How do you grip a site that is acidic on one side and greasy on the other? On this putative 4-hydroxy-4-methyl-2-oxoglutarate aldolase from Marinomonas sp., a small binder faced carboxylates and a leucine near the N-terminus, next to a C-terminal tail rich in proline and leucine. Nothing was tested at the bench, so all structures and binding effects here are a model's predictions.

The target: MKDLLPDLCDLYPEKLQIAEPIFTSYGKRSHFYGEVVTVSCFEDNSRVRELVAENGKGKVMVIDGGGSKRRALLGDMLAEKAVDNGWEGFVINGAIRDIAAQSQLNIGIHALCAHPMPTEKRGLGDLGKTLRFAGMTIAQGDYIYCDLNGIVVSKQPLALP

The 68-residue starting binder: MSIAEQIAERAEKLARQTGAIAPDEEIAEIYTDEEGNVVVVAKSGDSFALEKEIVKRFAKLYERRAAQ

The predicted pose of the binder on its target:
């Protein structure tokens, strides 16, 4: 298994934002990257549900759930839909559920923790906003790179080793 | 592939990803300039440069891999 992020840090020490190490990897794909699509929400996954139905090829959905650990923003059904639509992965400032199922899916998933309780579906949340969490400022269209070493963000795509 | 060829391949890929060179454009040349940058030039004349410091770091990384 290739360790991408240490190489990126060696190549681009001045171009990366490094996430605080608060996330755990849950998906089968332990190494993933793509163009950032942002969601901002609080204990409501309505916008996430809409986005997983869209073409996600080359994209990573970055979800700022406000750091709430008491409602899961992503379960197995939405993660499966994201796989079906080509999403590279998720980075979630929040909780997820259905861990056993999600660990078998060919998609990257970083989240704060597992929690078995789902969100409400009130049709709330915002798309395309700049996010601030884990010591990072992440804008739509940035590039995010994830592996078992963590998460890094760049303003532009990077030549990979 | 040589280290130089590997770096050129990565520079071309990035040139297309950033939009400096259109995905379907043909490349006229790839060369290392006097400063050490790797320059990718499309037949249209559009160009992209991978900065010399990054080129040096790629070379070190690839040299380390070749020694293993």
């Amino acid at each position: 298994m290739k360790d991408l992020l240490p190489d990126l840090c060696d190549l681009y020490p001045e171009k990366l934002q490094i996430a605080e190490p608060i996330f755990t990897s849950y998906g089968k794909r332990s190494h993933f990257y793509g163009e950032v699509v942002t969601v901002s929400c609080f204990e409501d996954n309505s916008r996430v549900r809409e986005l997983v139905a869209e073409n996600g090829k080359g994209k990573v959905m970055v979800i700022d759930g406000g750091g709430s650990k008491r409602r899961a923003l992503l379960g197995d059904m939405l993660a499966e839909k994201a796989v079906d639509n080509g999403w590279e992965g998720f980075v979630i400032n929040g909780a997820i559920r259905d861990i056993a199922a999600q660990s078998q899916l060919n998609i990257g998933i970083h989240a704060l923790c597992a929690h078995p309780m789902p969100t409400e579906k009130r049709g709330l949340g915002d798309l395309g906003k700049t996010l601030r969490f884990a010591g990072m400022t992440i804008a739509q269209g940035d590039y995010i790179y994830c592996d078992l070493n963590g998460i890094v963000v760049s303003k532009q795509p990077l030549a990979l080793p | 592939m040589s280290i130089a060829e590997q770096i050129a391949e990565r520079a071309e890929k990035l040139a297309r990803q950033t939009g400096a060179i259109a995905p379907d454009e043909e490349i006229a040349e790839i060369y290392t300039d006097e400063e050490g940058n790797v320059v990718v030039v499309a037949k249209s004349g559009d160009s992209f440069a991978l900065e010399k410091e990054i080129v040096k770091r790629f070379a070190k990384l690839y040299e380390r891999r070749a020694a293993q």

Binder helix 1 followed the target's tail, with L14, Q17 and T18 against the P157 to A159 stretch and R10 hydrogen-bonded to the backbone of target L160. On helix 2, I54 met target Y12, while F58 and L61 both touched target L11 and P161. Binder R57 paired with target E14, R64 with target D7 and D10, and R65 with target D7. Each candidate was built from the best design so far, the incumbent, and compared with it.

The first candidate combined R10K and Q17L in helix 1, E29S in strand 1 and Y62L in helix 2, and was expected to be a weaker binder. R10 and Q17 had both contacted the target's tail, Y62 had grazed it, and E29 had no steady partner. The new complex could not be modelled reliably, so the contacts did not reveal which change was responsible.

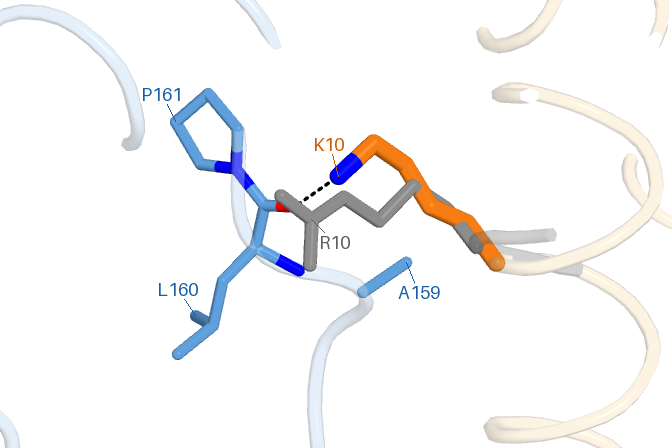
Binder R10K is shown near target A159, L160 and P161, with the old side chain gray, the new one orange and target residues blue. Here and below, any dashes link polar atoms that lie close in one sampled model; only those that persist from model to model count as bonds in the text.

With R10L, L14I, R57Y and Y62V, the modelled interaction got far weaker, and no dependable pose emerged. Binder R57 had hydrogen-bonded to the backbone of target L11, lain against L11 and P13, and paired with E14. Tyrosine cannot replace that charge, and a leucine side chain at position 10 cannot donate a hydrogen bond. Either loss could have contributed.

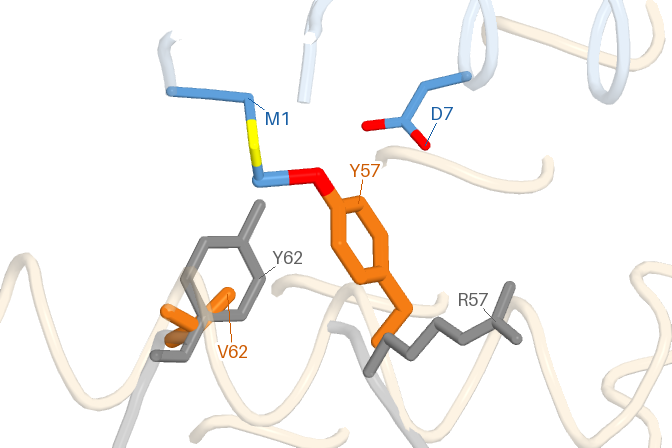
Binder R57Y and Y62V appear with target M1 and D7, with the old binder superimposed on the new pose.

Next came I7V in helix 1 with F58L, Y62F and R65Y in helix 2, which left the modelled interaction about the same. The smaller L58 kept target L11 and P161 but no longer reached A159 or L160. Binder F62 leaned on target P161, Y65 touched target K2 and P161 and hydrogen-bonded to D7, and V7 had no steady contact. Losses elsewhere included the salt bridge from binder E51 to target K15, so gains and losses may have cancelled. The incumbent stayed.

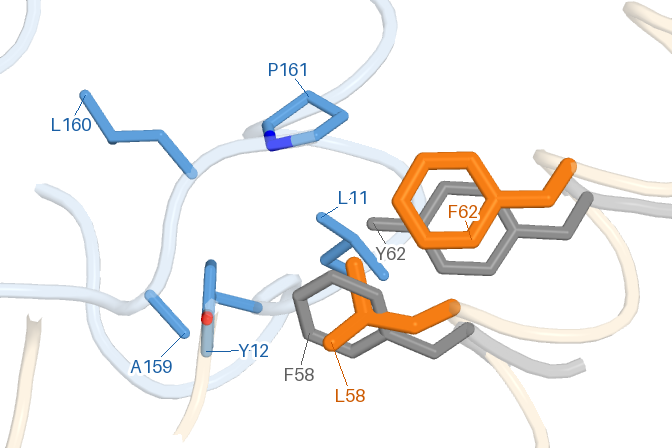
Binder F58L and Y62F are drawn with target L11, Y12 and A159 to P161.

L61M with R65Q was expected to make little difference and was not kept. Methionine, flexible and nonpolar, covered target D7, L11 and P161 as leucine had. Q65 lost steady contact, and binder R64 lost its salt bridges to target D7 and D10, which suggested that those exposed charge pairs contributed less than one might assume.

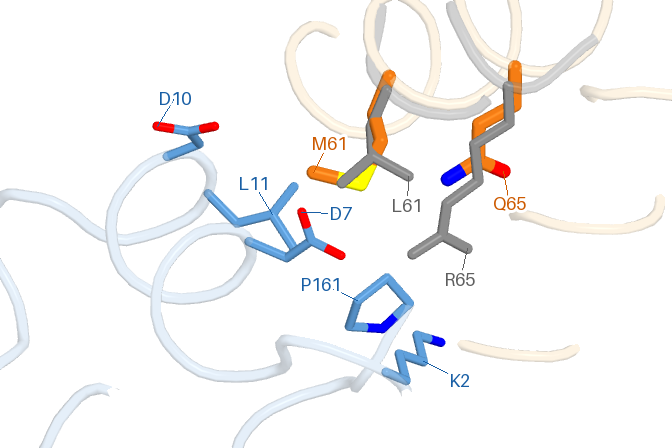
Binder L61M and R65Q are shown with target K2, D7, D10, L11 and P161.

Pairing F58N with R65Y was expected to hurt badly. F58 had sat among target L11, A159, L160 and P161, nonpolar surroundings that offer little to a short amide. Since Y65 had already appeared in a neutral candidate, asparagine was the likelier cause, though there was no reliable pose to check.

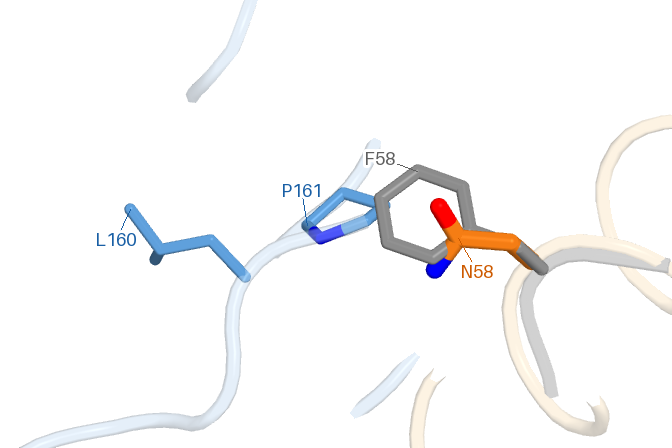
Binder F58N appears with target L160 and P161, with the old binder overlaid on the new pose.

A candidate carrying M1R and F58Y was expected to be a much weaker binder, and its placement was uncertain. M1, at the binder's N-terminus, had made no lasting contact, so suspicion fell on position 58. Tyrosine adds only a hydroxyl, but burying one without a hydrogen-bond partner can be costly.

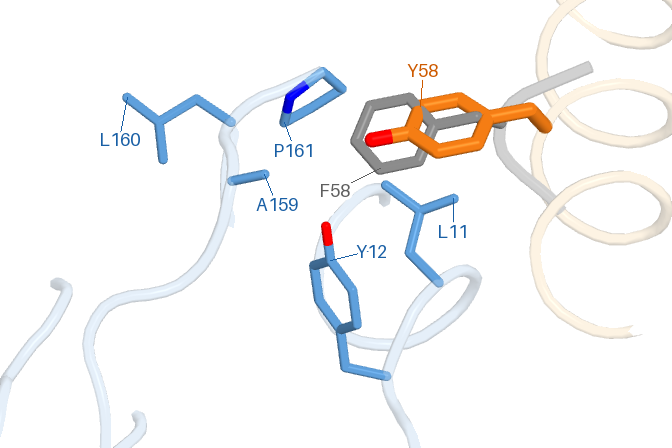
Binder F58Y is shown among target L11, Y12 and A159 to P161.

With D46K in strand 3 and R65Y, the modelled interaction got stronger, and this became the incumbent. Y65 replaced the salt bridge to target D7 with a hydrogen bond and rested against both D7 and P161. A ring with a polar tip plausibly suited this boundary between acid and proline. Position 46 had no steady contact before or after, but reversing its charge might have helped near an acidic site, so the credit belonged to the pair.

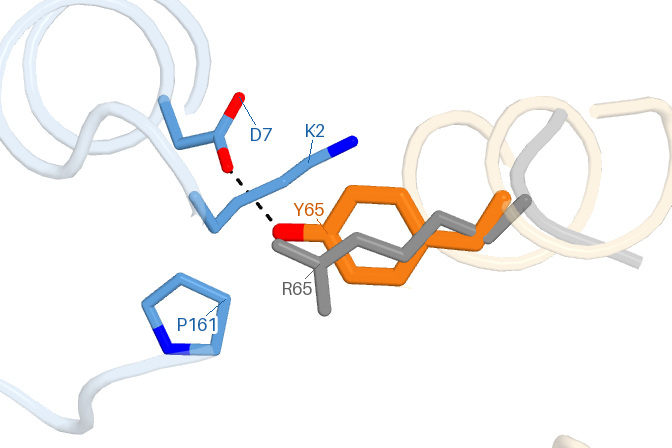
Binder R65Y is drawn beside target K2, D7 and P161.

R10T together with I54Q was expected to hurt severely. Threonine was probably too short to reach the backbone of target L160 as R10 had, and glutamine put a polar group where I54 had lain against target Y12. With no trustworthy pose, the two explanations could not be separated.

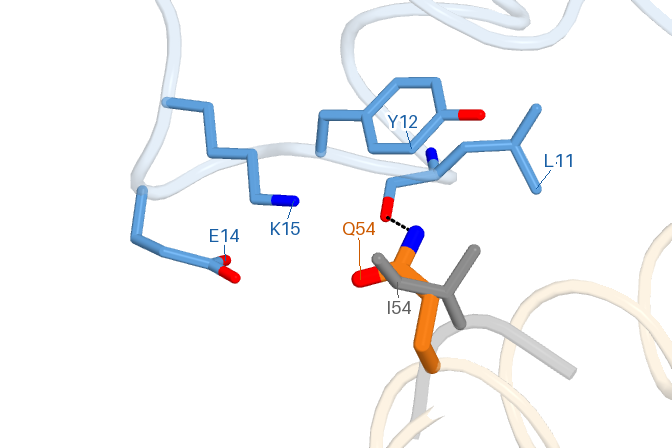
Binder I54Q appears with target L11, Y12, E14 and K15.

Combining R10K and F58Y made the modelled interaction far weaker and left the binding geometry unresolved. Lysine retained a charge and a hydrogen-bond donor, whereas tyrosine again brought a hydroxyl to the position facing target L11 and P161. Its recurrence strengthened the case against Y58, although R10K had also been part of an earlier setback.

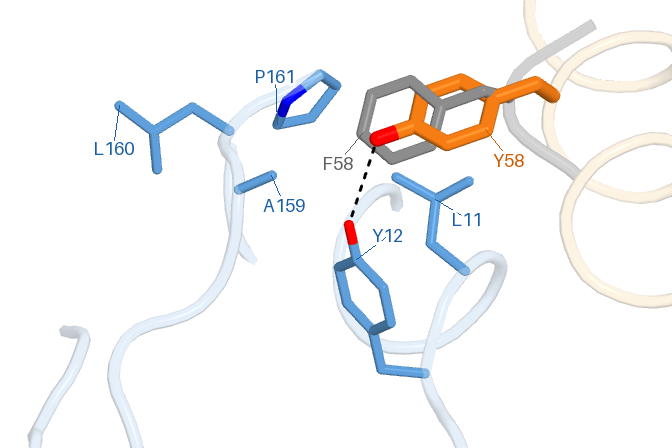
Binder F58Y is drawn with target L11, Y12, A159, L160 and P161.

L14A and Q17L in helix 1, with A28E and T32E in strand 1, were expected to help slightly, and all were carried forward. A14 only brushed target A159, while L17 took over the P157 to A159 stretch that L14 had covered. In effect, the leucine moved one turn along the helix. Neither glutamate made steady contact. Binder K13 gained target A159, but F58 lost A159 and L160, Y62 loosened from target P161, and binder E51 came near the like charge of target E14. These trades may explain why the gain was small.

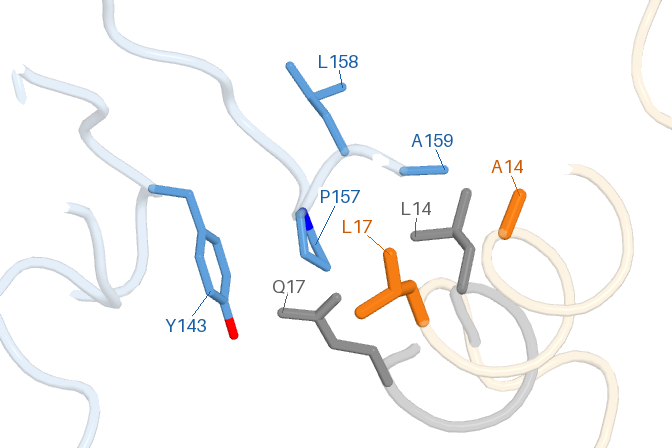
Binder Q17L and L14A are shown with target Y143 and P157 to A159.

The candidate with R10Q and Y65R was expected to be a far weaker binder, with no convincing pose. It replaced the residues hydrogen-bonding to target L160 and D7 at once. Arginine at 65 had been workable in the starting design, so the shorter, uncharged Q10, or the combination, seemed a better explanation than the reversion alone.

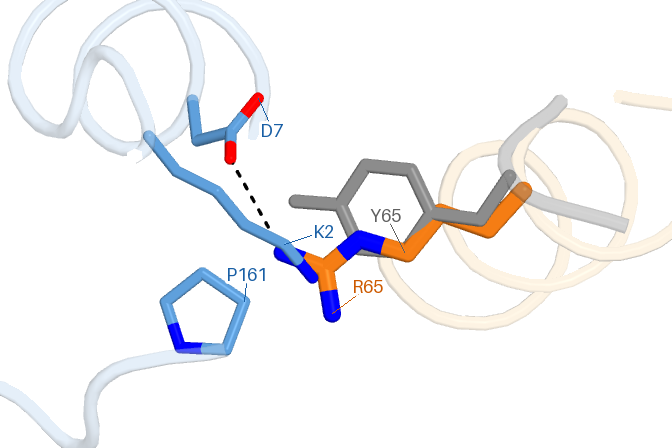
Binder Y65R appears beside target K2, D7 and P161.

L50F in strand 3 plus Y62L left the modelled interaction essentially unchanged, and the incumbent stood. F50 only skimmed target Y12 and A159, and L62 had no steady contact. Binder F58 regained target L160, while K13 and L17 lost some contact with the tail and R10 lost its backbone hydrogen bond. That bond was apparently dispensable in this setting.

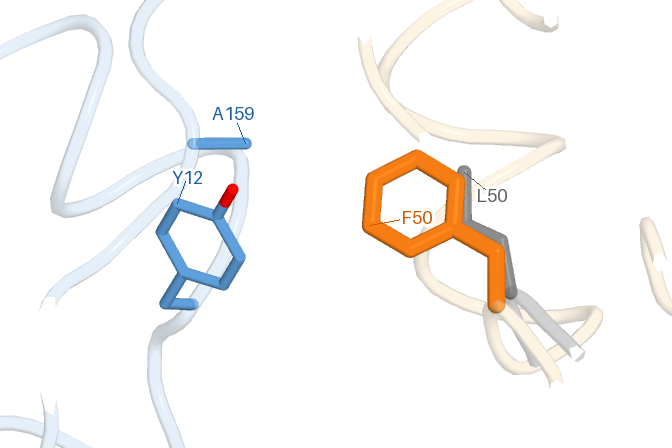
Binder L50F is shown with target Y12 and A159.

Changing helix 2 through I54Q, R57K, F58Y and Y65D was expected to hurt greatly. The old residues had engaged target D7, L11 to E14, and P161. The new set made two nonpolar positions more polar and put a carboxylate where Y65 had bonded to target D7. Poorer burial and charge repulsion were both plausible, but the pose was too uncertain to tell.

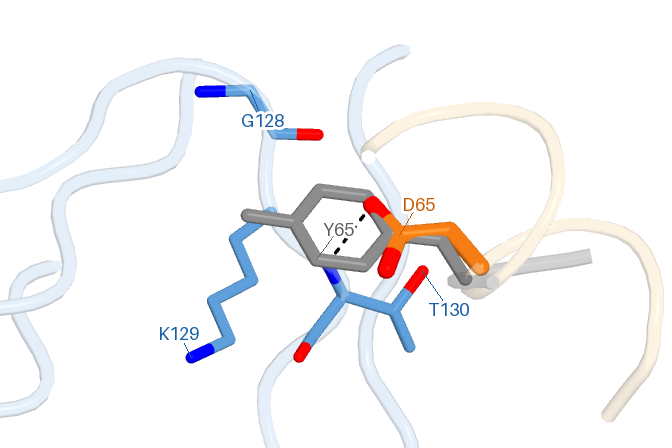
Binder Y65D appears with target G128, K129 and T130, with the old binder superimposed on the new pose.

R10K with K13Q was expected to give a stronger binder, and both changes were adopted. K10 kept the hydrogen bond to the backbone of target L160 and also lay against L160 and P161, while Q13 only grazed target A159 and L160, less than K13's earlier contact with A159. Lysine's methylene chain may have suited the nonpolar tail while its amine served the backbone. R10K had featured in two setbacks, so either its companions were responsible then or its value depended on its neighbours.

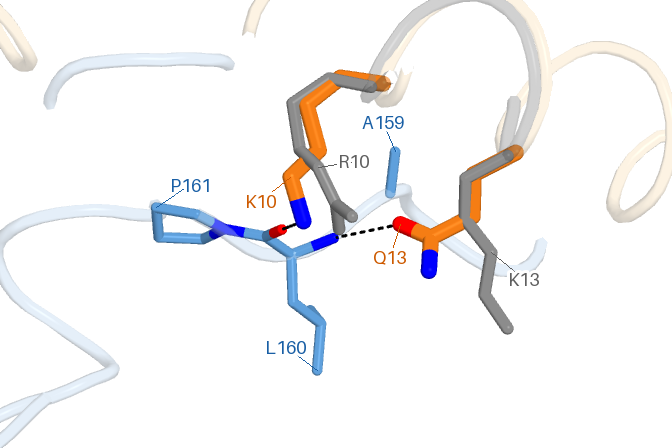
Binder R10K and K13Q are drawn with target A159, L160 and P161.

Under K10F and L61A, the modelled interaction got much weaker, with no reliable placement. Phenylalanine could not supply K10's hydrogen bond, and alanine removed most of a side chain that had spanned target D7, L11 and P161. A gap at 61 and a bulky ring at 10 could each have mattered.

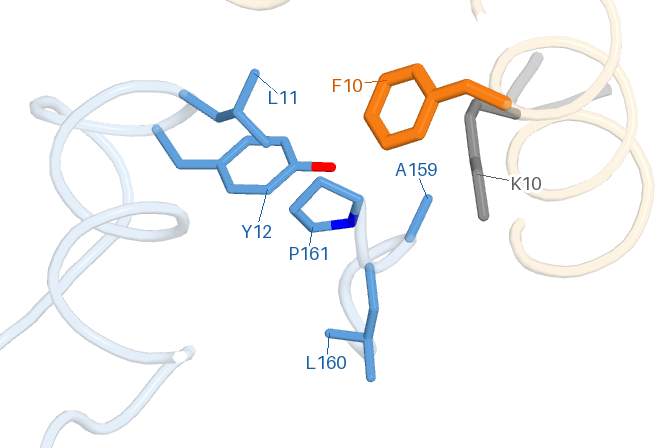
Binder K10F is shown with target L11, Y12 and A159 to P161.

The combination of L17Q, K56L, L61I and Y65K was expected to be a much weaker binder. K56, on helix 2, had no steady partner, but L17 had covered the target's tail, L61 had met target L11 and P161, and Y65 had bonded to target D7. Added polarity at 17, altered branching at 61 and loss of the ring at 65 were all suspects, with no credible pose to distinguish them.

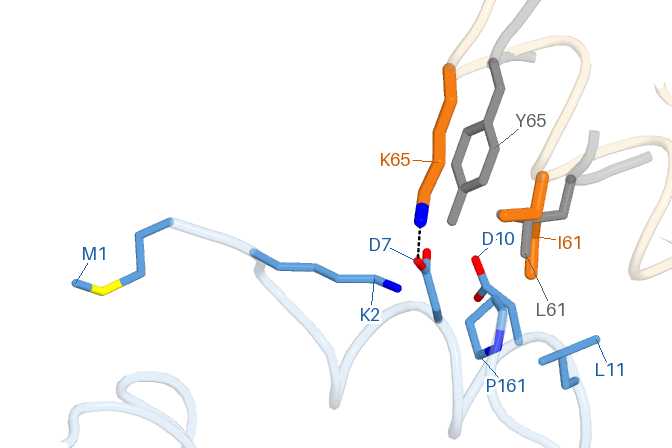
Binder L61I and Y65K appear with target M1, K2, D7, D10, L11 and P161.

Q13R, L17Q and L61V, with the loop change P23R, were expected to hurt considerably, and the complex was again poorly defined. Q13 and P23 had offered little or no contact. Valine probably fell short of leucine's reach toward target L11 and P161, while glutamine made the contact with target P157 to A159 more polar.

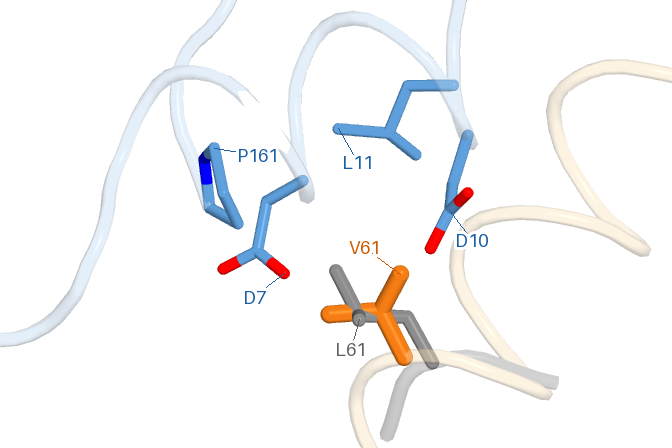
Binder L61V is drawn with target D7, D10, L11 and P161.

With just L17Q and Y65K, the modelled interaction got far weaker and gave no dependable pose, so this pair was damaging even with L61 intact. Q17 had been tolerated at the start, but binder L14 was then covering target P157 to A159. With alanine at 14, losing L17 may have left that stretch uncovered, though replacing Y65 at target D7 could also have contributed.

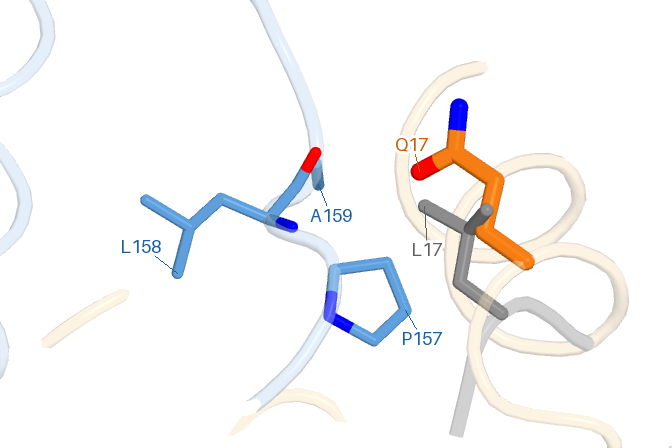
Binder L17Q is shown beside target P157, L158 and A159.

The overall best was therefore the incumbent formed by adding R10K and K13Q to L14A, Q17L, A28E, T32E, D46K and R65Y. It was expected to be a far stronger binder than the start, with moderate confidence in its predicted interface.

Its sequence: MSIAEQIAEKAEQAARLTGAIAPDEEIEEIYEDEEGNVVVVAKSGKSFALEKEIVKRFAKLYERYAAQ

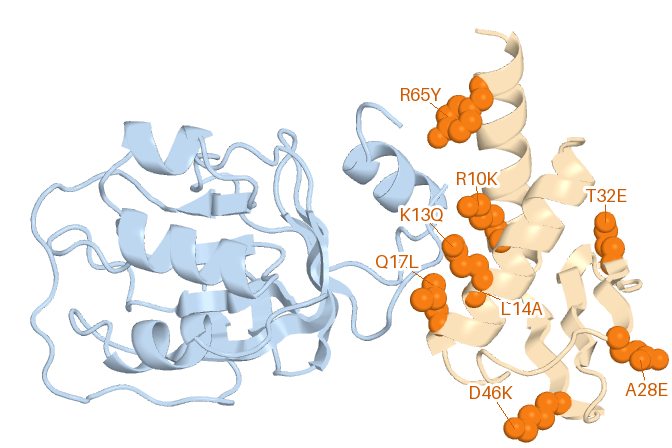
The whole final complex has the target in pale blue, the binder in pale orange and side chains that differ from the start as orange spheres.

For this target, the predictions favored a nonpolar centre with polar groups at its rim. Binder F58 and L61 covered target L11 and P161, and I54 met target Y12. Leucine at 58 and methionine at 61 were tolerated in combination with other changes. Every incumbent also had a helix 1 leucine against target P157 to A159, at position 14 or, in the best design, 17.

At the rim, the favored side chains were lysine at 10, alongside Q13, for the backbone of target L160, and tyrosine at 65 for target D7. Binder R57 remained paired with target E14 and R64 with target D7 and D10, though R64's bridges appeared less essential. The predictions argued against polar groups at 54 or 58, even a tyrosine hydroxyl, against small or beta-branched residues at 61, against uncharged residues at 10, and against glutamine at 17 once L14 was gone. All of these preferences were inferred from changes made in groups.